Designing a minibinder for the laminin IV type A domain of mouse perlecan

The binder covers a surface made mostly of loops, with a short stretch of helix, where hydrophobic side chains lie among polar and charged ones. This surface belongs to the laminin IV type A domain of mouse basement membrane-specific heparan sulfate proteoglycan core protein, or perlecan. All structures and binding effects here come from computation, not from measurement.

Target sequence: DQIRLSFDQPNDFKGVNVTMPSQPGVPPLSSTQLQIDPALQEFQLVDLSRRFLVHDAFWALPKQFLGNKVDSYGGFLRYKVRYELARGMLEPVQKPDVILVGAGYRLHSRGHTPTHPGTLNQRQVQLSEEHWVHESGRPVQRAEMLQALASLEAVLLQTVYNTKMASVGLSDIVMDTTVTHTTIHGRAHSVEE

Starting binder, a helical protein of 94 residues: SNPGDVLSDKELEEAVERMVRATLRLAKKKGIKISEKRLRDVIKERLGSPAYVRYVFRQKAKEKGKTSKEILDEFVDKFEQDEDTLEDVIEEVQ

In silico complex, binder last:
């Protein structure tokens, strides 16, 4: 099974916000930069080349992706991004693809799924500890991963990948659920884990 | 937190004026005439509201162990040297 947000219904655009990881209760960026495109089924951040200070922002996923997601352990979080670069590509933004916040932990995804501008890109990360680090940089233990998944407070997706982006669109967010032993069989995990 | 680490209106306006001067300098070097008033408006729009600017720079200051003023000064220093961004601003003002 899966939790999916495909942006194909009018209410699907509600509840997705842009936030900063350390200050989730502070107002996000200007609402005029958040737009919907029903034809593309995308939630978009626009006019990035006209804004100097958006590099710290993340998409915050709505509540159906939060709470107890232990059943997602070993599965994937996948989503699609489409973006356009502005003139003068300078350097990559040094932020993780995904941040999970839960049980007092802030976990950063390891590495980056490659993307290309002007195309619809699939990004993904597996929801098991070897693919994450604490924000401090220390390795994540399985128990910590399970604790974070059991009490998810935020799932944050990187919005800006380069210092000179024109726009980015988020679509087709999928979180695996009811993950079985066959998904993680190669690691000899038990059911009670 | 540091409740005294708040950018003043004067500090923000001085930063905007530095950005305006740097942009006008590049425009003049390139033989392009642009309205200073419109340029100031464009720069302010691209920065966002004063409240938003204060928030962002306070967050960056916490992350880097600096004051908001130090972060603002570094930002403006980089802006003044970033010809691609200056040209993009000039293009919008034209």
């Amino acid at each position: 099974d899966q939790i999916r947000l495909s942006f194909d219904q009018p209410n699907d655009f509600k509840g997705v916000n842009v936030t900063m990881p350390s200050q989730p209760g502070v107002p996000p960026l200007s609402s005029t930069q958040l737009q919907i495109d029903p034809a593309l089924q995308e939630f978009q951040l626009v006019d990035l080349s006209r804004r100097f200070l958006v590099h710290d922002a993340f998409w915050a996923l709505p509540k159906q992706f939060l709470g107890n997601k232990v059943d997602s352990y070993g599965g994937f979080l996948r989503y699609k991004v489409r973006y356009e670069l502005a003139r003068g590509m300078l350097e990559p933004v040094q932020k993780p693809d995904v941040i999970l916040v839960g049980a007092g932990y802030r976990l950063h995804s390891r590495g980056h799924t490659p993307t290309h501008p002007g195309t619809l890109n699939q990004r993904q990360v597996q929801l098991s500890e070897e693919h994450w680090v604490h924000e401090s940089g220390r390795p994540v233990q399985r128990a910590e991963m399970l604790q974070a998944l059991a009490s998810l407070e935020a799932v944050l997706l990187q919005t800006v990948y380069n210092t000179k982006m024109a726009s980015v669109g988020l679509s087709d967010i999928v979180m695996d659920t009811t993950v079985t032993h066959t998904t993680i069989h190669g690691r000899a995990h038990s059911v009670e884990e | 937190s540091n409740p005294g680490d708040v950018l003043s209106d004067k500090e923000l306006e001085e930063a905007v004026e530095r950005m305006v001067r740097a942009t006008l300098r590049l425009a003049k070097k390139k033989g392009i005439k642009i309205s200073e008033k419109r340029l100031r408006d464009v720069i302010k729009e691209r920065l966002g509201s004063p409240a938003y600017v204060r928030y962002v720079f306070r967050q960056k200051a916490k992350e880097k162990g600096k004051t908001s003023k130090e972060i603002l000064d570094e930002f403006v220093d980089k802006f003044e040297q970033d010809e691609d961004t200056l040209e993009d601003v000039i293009e919008e003002v034209q």

At the start, binder M19, R46, L47, F75, F79 and V89 gather around target F52, while binder V53, V56, F57 and F75 meet target L53. Each trial makes one or more swaps in the reference, which is the best design so far.

1. A15G+K60D changes binder residues in helices 1 and 3, neither of which keeps a contact with the target. The variant is predicted to bind the target far better. G15 still makes no lasting contact, but D60 rests against target H55 and hydrogen bonds to it, and binder K78 now reaches target E91. A short carboxylate plausibly suits the histidine better than lysine does, although the two swaps are not tested separately. Both enter the reference.

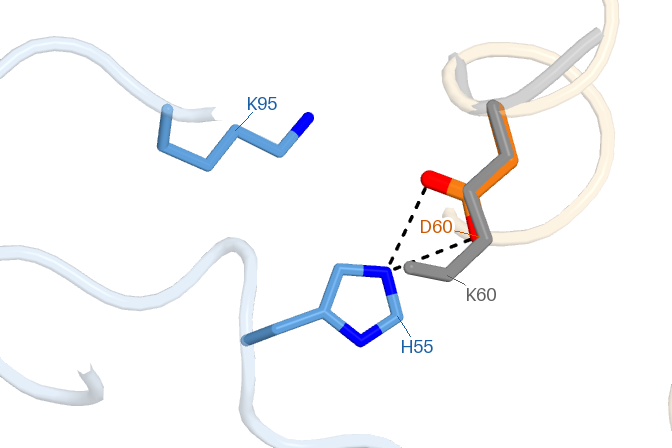
K60D near target H55 and K95, with the old binder laid onto the new pose, the old side chain gray, the new one orange and target residues blue. Dashes in these pictures mark polar contacts in a single prediction; the description keeps to bonds found in a majority of the models.

2. Q59D+D84R+T85D alters helices 3 and 5. Binder D84 forms a salt bridge with target R87, whereas binder Q59 and T85 only graze the surface. When these swaps are introduced, the modelled complex is far weaker. D59 and D85 gain salt bridges to target K95 and K164, respectively, but R84 puts a positive charge beside target R87. Turning attraction into repulsion may outweigh both new pairs.

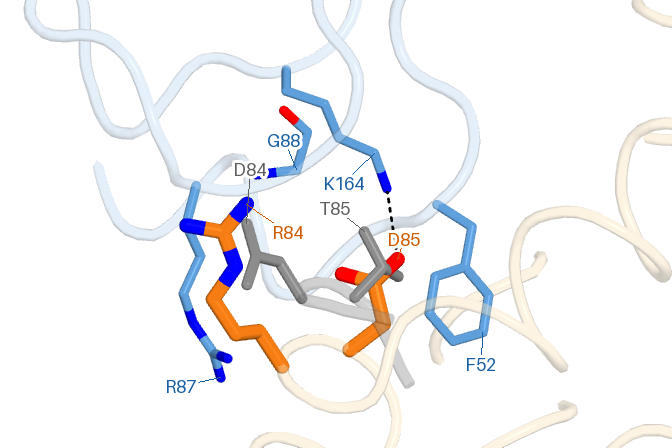
D84R and T85D with target F52, R87, G88 and K164.

3. In K44R+Y52Q+D60H, the helix 2 lysine has no regular partner. Binder Y52, in helix 3, lies against target M20, P28 and L53 and hydrogen bonds to the L53 backbone, while D60 engages target H55. The model suggests that these swaps leave affinity lower than before. Q52 keeps target M20 and bonds to target R51 but gives up the other contacts, H60 switches to target D56, and R44 stays unengaged. Losing the aromatic ring, the H55 contact or both could account for the drop.

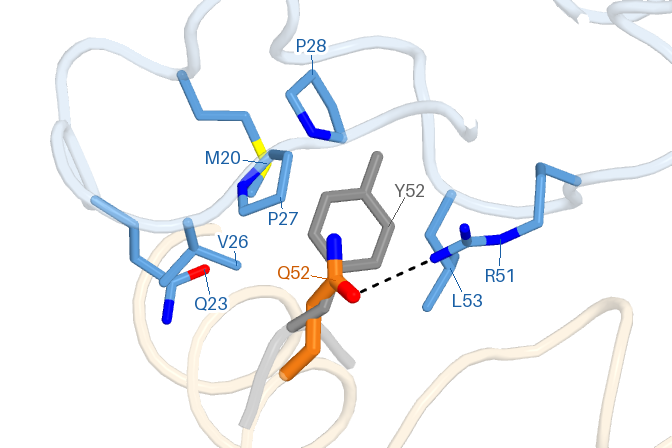
Y52Q among target residues including M20, P28, R51 and L53.

4. D60Q alone replaces the aspartate that touches target H55 with a longer, neutral amide. By prediction, the variant probably binds the target worse. Q60 preserves the hydrogen bond but no longer nestles against the histidine, and binder Y52 loses its packing with target P28 and L53. A hydrogen bond alone seems insufficient here, so the charge or shorter reach of aspartate may matter.

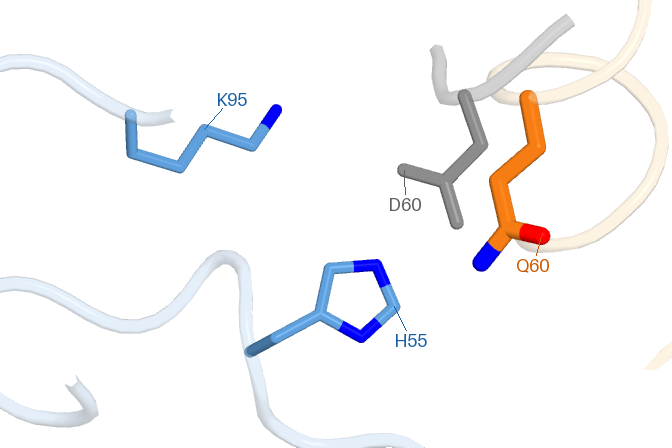
D60Q with target H55 and K95.

5. L47F+D84S enlarges a helix 2 leucine that contacts target F52 and L53, and removes the carboxylate paired with target R87. When it is introduced, the computed complex is probably weaker. F47 keeps the same hydrophobic partners, and S84 still touches target R87 but cannot form a salt bridge. That loss is a plausible cost, even though binder D60 gains a bridge to target K95. The effect of the larger ring cannot be separated out.

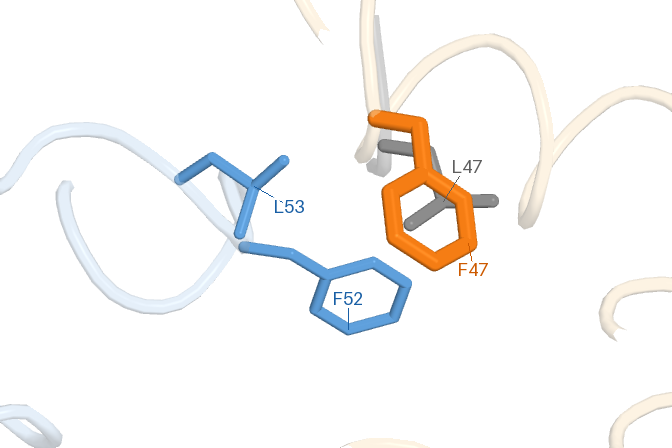
L47F beside target F52 and L53.

6. R46I+D60Q combines the amide swap next to target H55 with a change in helix 2. There, binder R46 lies along target R50 and F52 and makes backbone hydrogen bonds with target R51 and F52. The model suggests that the pair leaves affinity far lower than before. The binder cannot be placed reliably, so there are no new contacts to read. Since D60Q alone has a milder effect, isoleucine likely adds to the damage, perhaps because it branches close to a backbone that must meet the target.

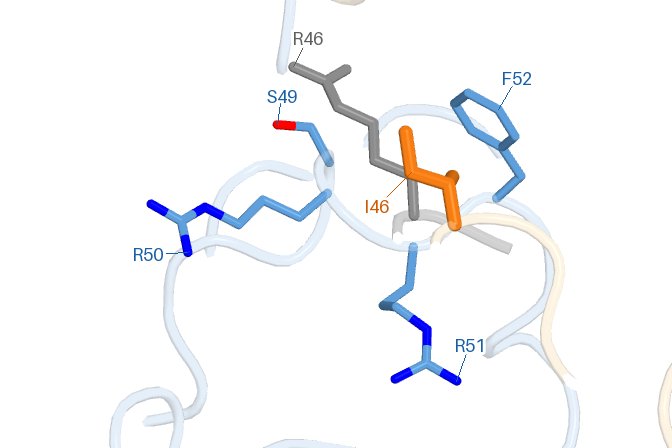
R46I with target S49, R50, R51 and F52.

7. Y55W enlarges a helix 3 ring that touches target M20, S22, Q23 and D56, with hydrogen bonds to S22 and D56. The variant is expected to bind the target worse. W55 reaches target V26 and bonds to target Q23, but both original hydrogen bonds disappear. Binder R46 also loses its contacts with target R50 and R51, which suggests that fitting the bulkier ring disturbs other parts of the interface.

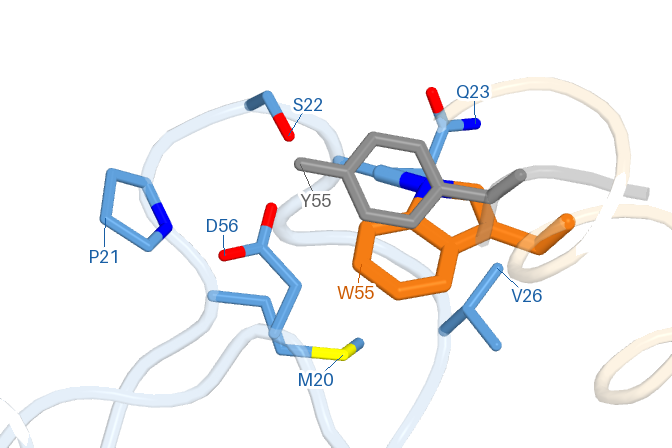
Y55W among target residues including M20, S22, Q23, V26 and D56.

8. D60T puts a small, branched, neutral side chain in place of the aspartate bonded to target H55. When it is introduced, the predicted complex is probably weaker. T60 only brushes the histidine, and binder D84 loses its salt bridge to target R87. As with glutamine, being polar does not appear to be enough to stand in for aspartate.

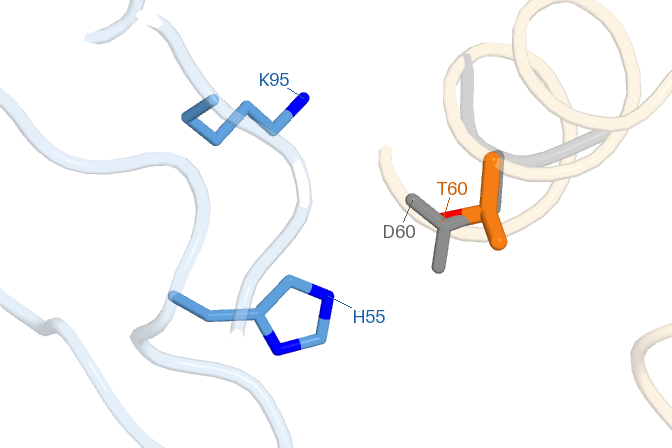
D60T with target H55 and K95.

9. A51R adds a long, positive side chain at a helix 3 position where alanine has no lasting target contact. The model suggests that this leaves affinity about where it was. The new arginine finds no partner either, while nearby binder residues trade some contacts for others. The position seems tolerant because it lies outside the contact surface. The reference still carries only A15G+K60D.

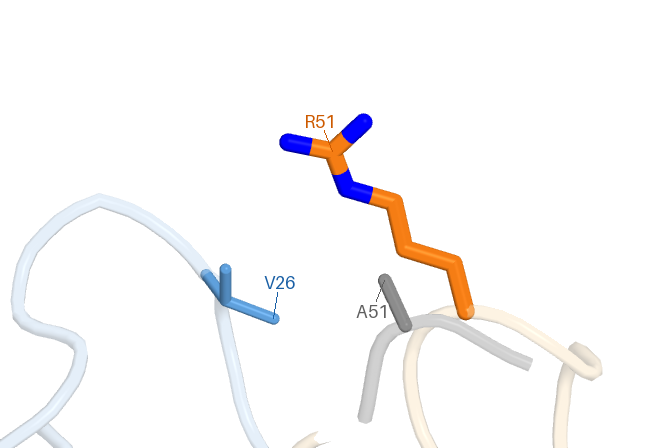
A51R with target V26.

10. F57I+D82W changes a helix 3 ring that contacts target L53, and a loop aspartate that sits against target G88 and M89 and hydrogen bonds to the M89 backbone. The variant is predicted to bind the target far worse. I57 drops out of contact, and W82 touches target M89 and K164 without the hydrogen bond. Binder D60 also lets go of target H55. Either swap could be responsible, since isoleucine may have the wrong shape to reach its partner and tryptophan cannot accept hydrogen bonds as a carboxylate does.

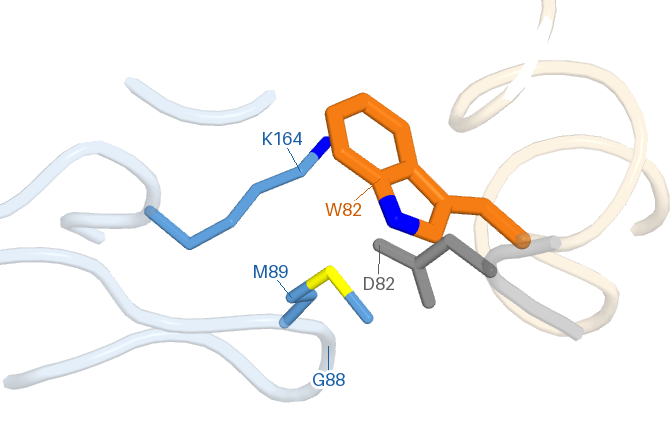
D82W with target G88, M89 and K164.

11. L47M+A51D+F57L changes binder L47, which meets target F52 and L53, the unengaged A51, and F57, which meets target L53. When these swaps are introduced, the modelled complex is tighter. M47 and L57 keep the same partners, and D51 has none. Elsewhere, binder D60 forms a salt bridge with target K95, binder E63 touches that lysine, and binder T85 settles against target F52. Flexible hydrophobic side chains may let the helices seat more closely, but no single swap can take the credit. All three join the reference.

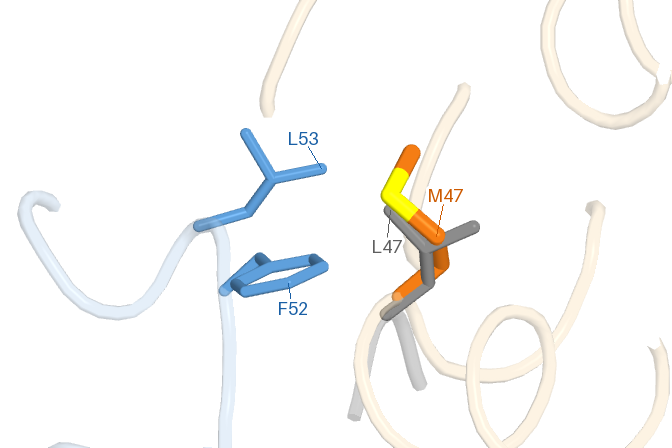
L47M beside target F52 and L53.

12. R46M replaces the binder arginine that runs along target R50 and F52, with its positive charge close to that of R50. The model suggests that the swap leaves affinity higher than before. M46 retains the packing and the backbone hydrogen bonds with target R51 and F52. The likely gain is relief of repulsion by a neutral side chain that, unlike isoleucine, remains long and unbranched. A salt bridge from binder E91 to target R87 is lost, apparently at a tolerable cost. R46M joins the reference.

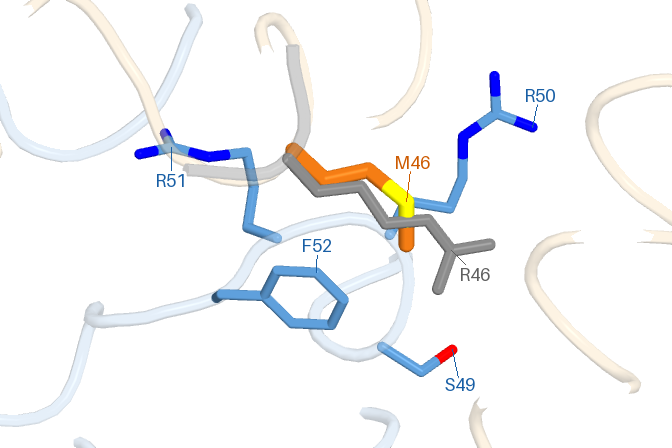
R46M with target S49, R50, R51 and F52.

13. K78E reverses the charge of a helix 4 lysine that lies against target M89 and forms a salt bridge with target E91. The variant is computed to bind the target far worse. E78 loses both contacts and brings a negative charge close to target E91, while binder D82 and T85 lose their bonds to target K164. Repulsion is the likely cause, with effects that spread to the neighboring polar contacts.

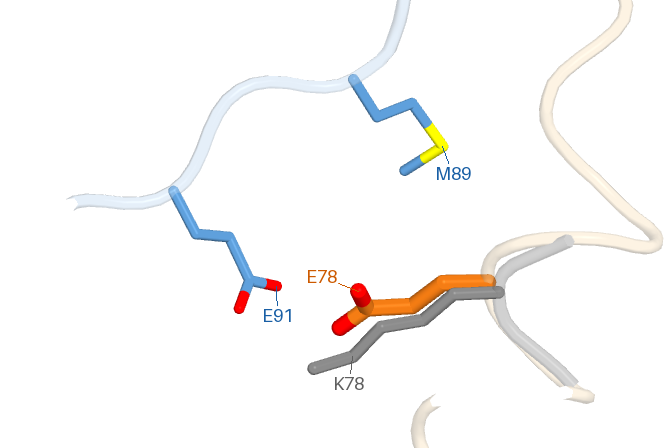
K78E with target M89 and E91.

14. V56I+Q81I+V89Y alters helices 3, 4 and 5. Binder V56 fits against target M20 and H55, whereas Q81 only skims target M89 and V89 only skims target F52. When these swaps are introduced, the predicted complex is far weaker. No dependable bound arrangement emerges, so contacts cannot explain the result. Crowding by the larger side chains at binder positions 56 and 89 is one possibility.

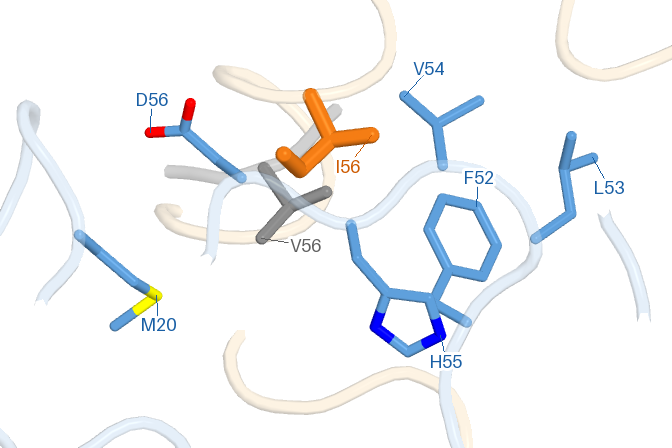
V56I among target residues including M20, L53 and H55.

The best design overall comes from trial 12 and carries A15G+R46M+L47M+A51D+F57L+K60D. It is predicted to bind far better than the starting binder, and its interface is modelled with confidence.

Final sequence: SNPGDVLSDKELEEGVERMVRATLRLAKKKGIKISEKRLRDVIKEMMGSPDYVRYVLRQDAKEKGKTSKEILDEFVDKFEQDEDTLEDVIEEVQ

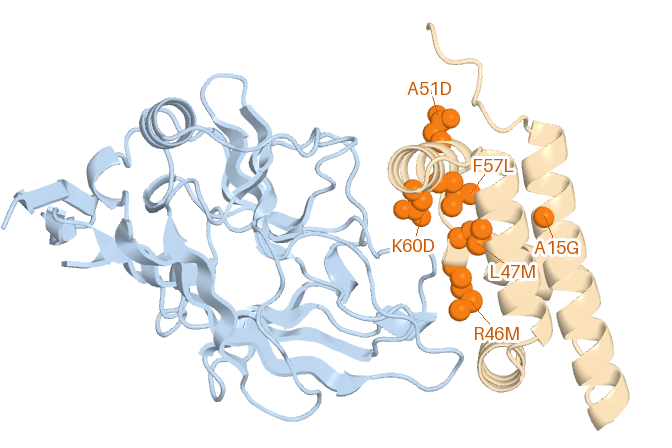
The whole final complex, with the target pale blue, the binder pale orange and the side chains that differ from the start as orange spheres.

For this target, the predictions favor a hydrophobic cradle around target F52 and L53, built from binder M19, M46, M47, V53, L57, F75 and F79. Binder position 46 does best with a neutral, unbranched side chain that preserves the backbone hydrogen bonds. Beside the cradle, binder Y52, Y55 and V56 cover the target loop from M20 to P28, and tyrosine is preferred to tryptophan at position 55.

Around this center, the predictions favor complementary charges. Binder D60 faces target H55 and K95, binder K78 faces target E91, binder D82 meets target K164 and the M89 backbone, and binder D84 pairs with target R87. The changes to avoid are like charges beside target R50, R87 or E91, and neutral replacements for D60. Isoleucine at binder position 46 or 57, loss of the ring at 52 and extra bulk at 47, 56, 82 or 89 also warrant caution, although these appear only in combination with other swaps.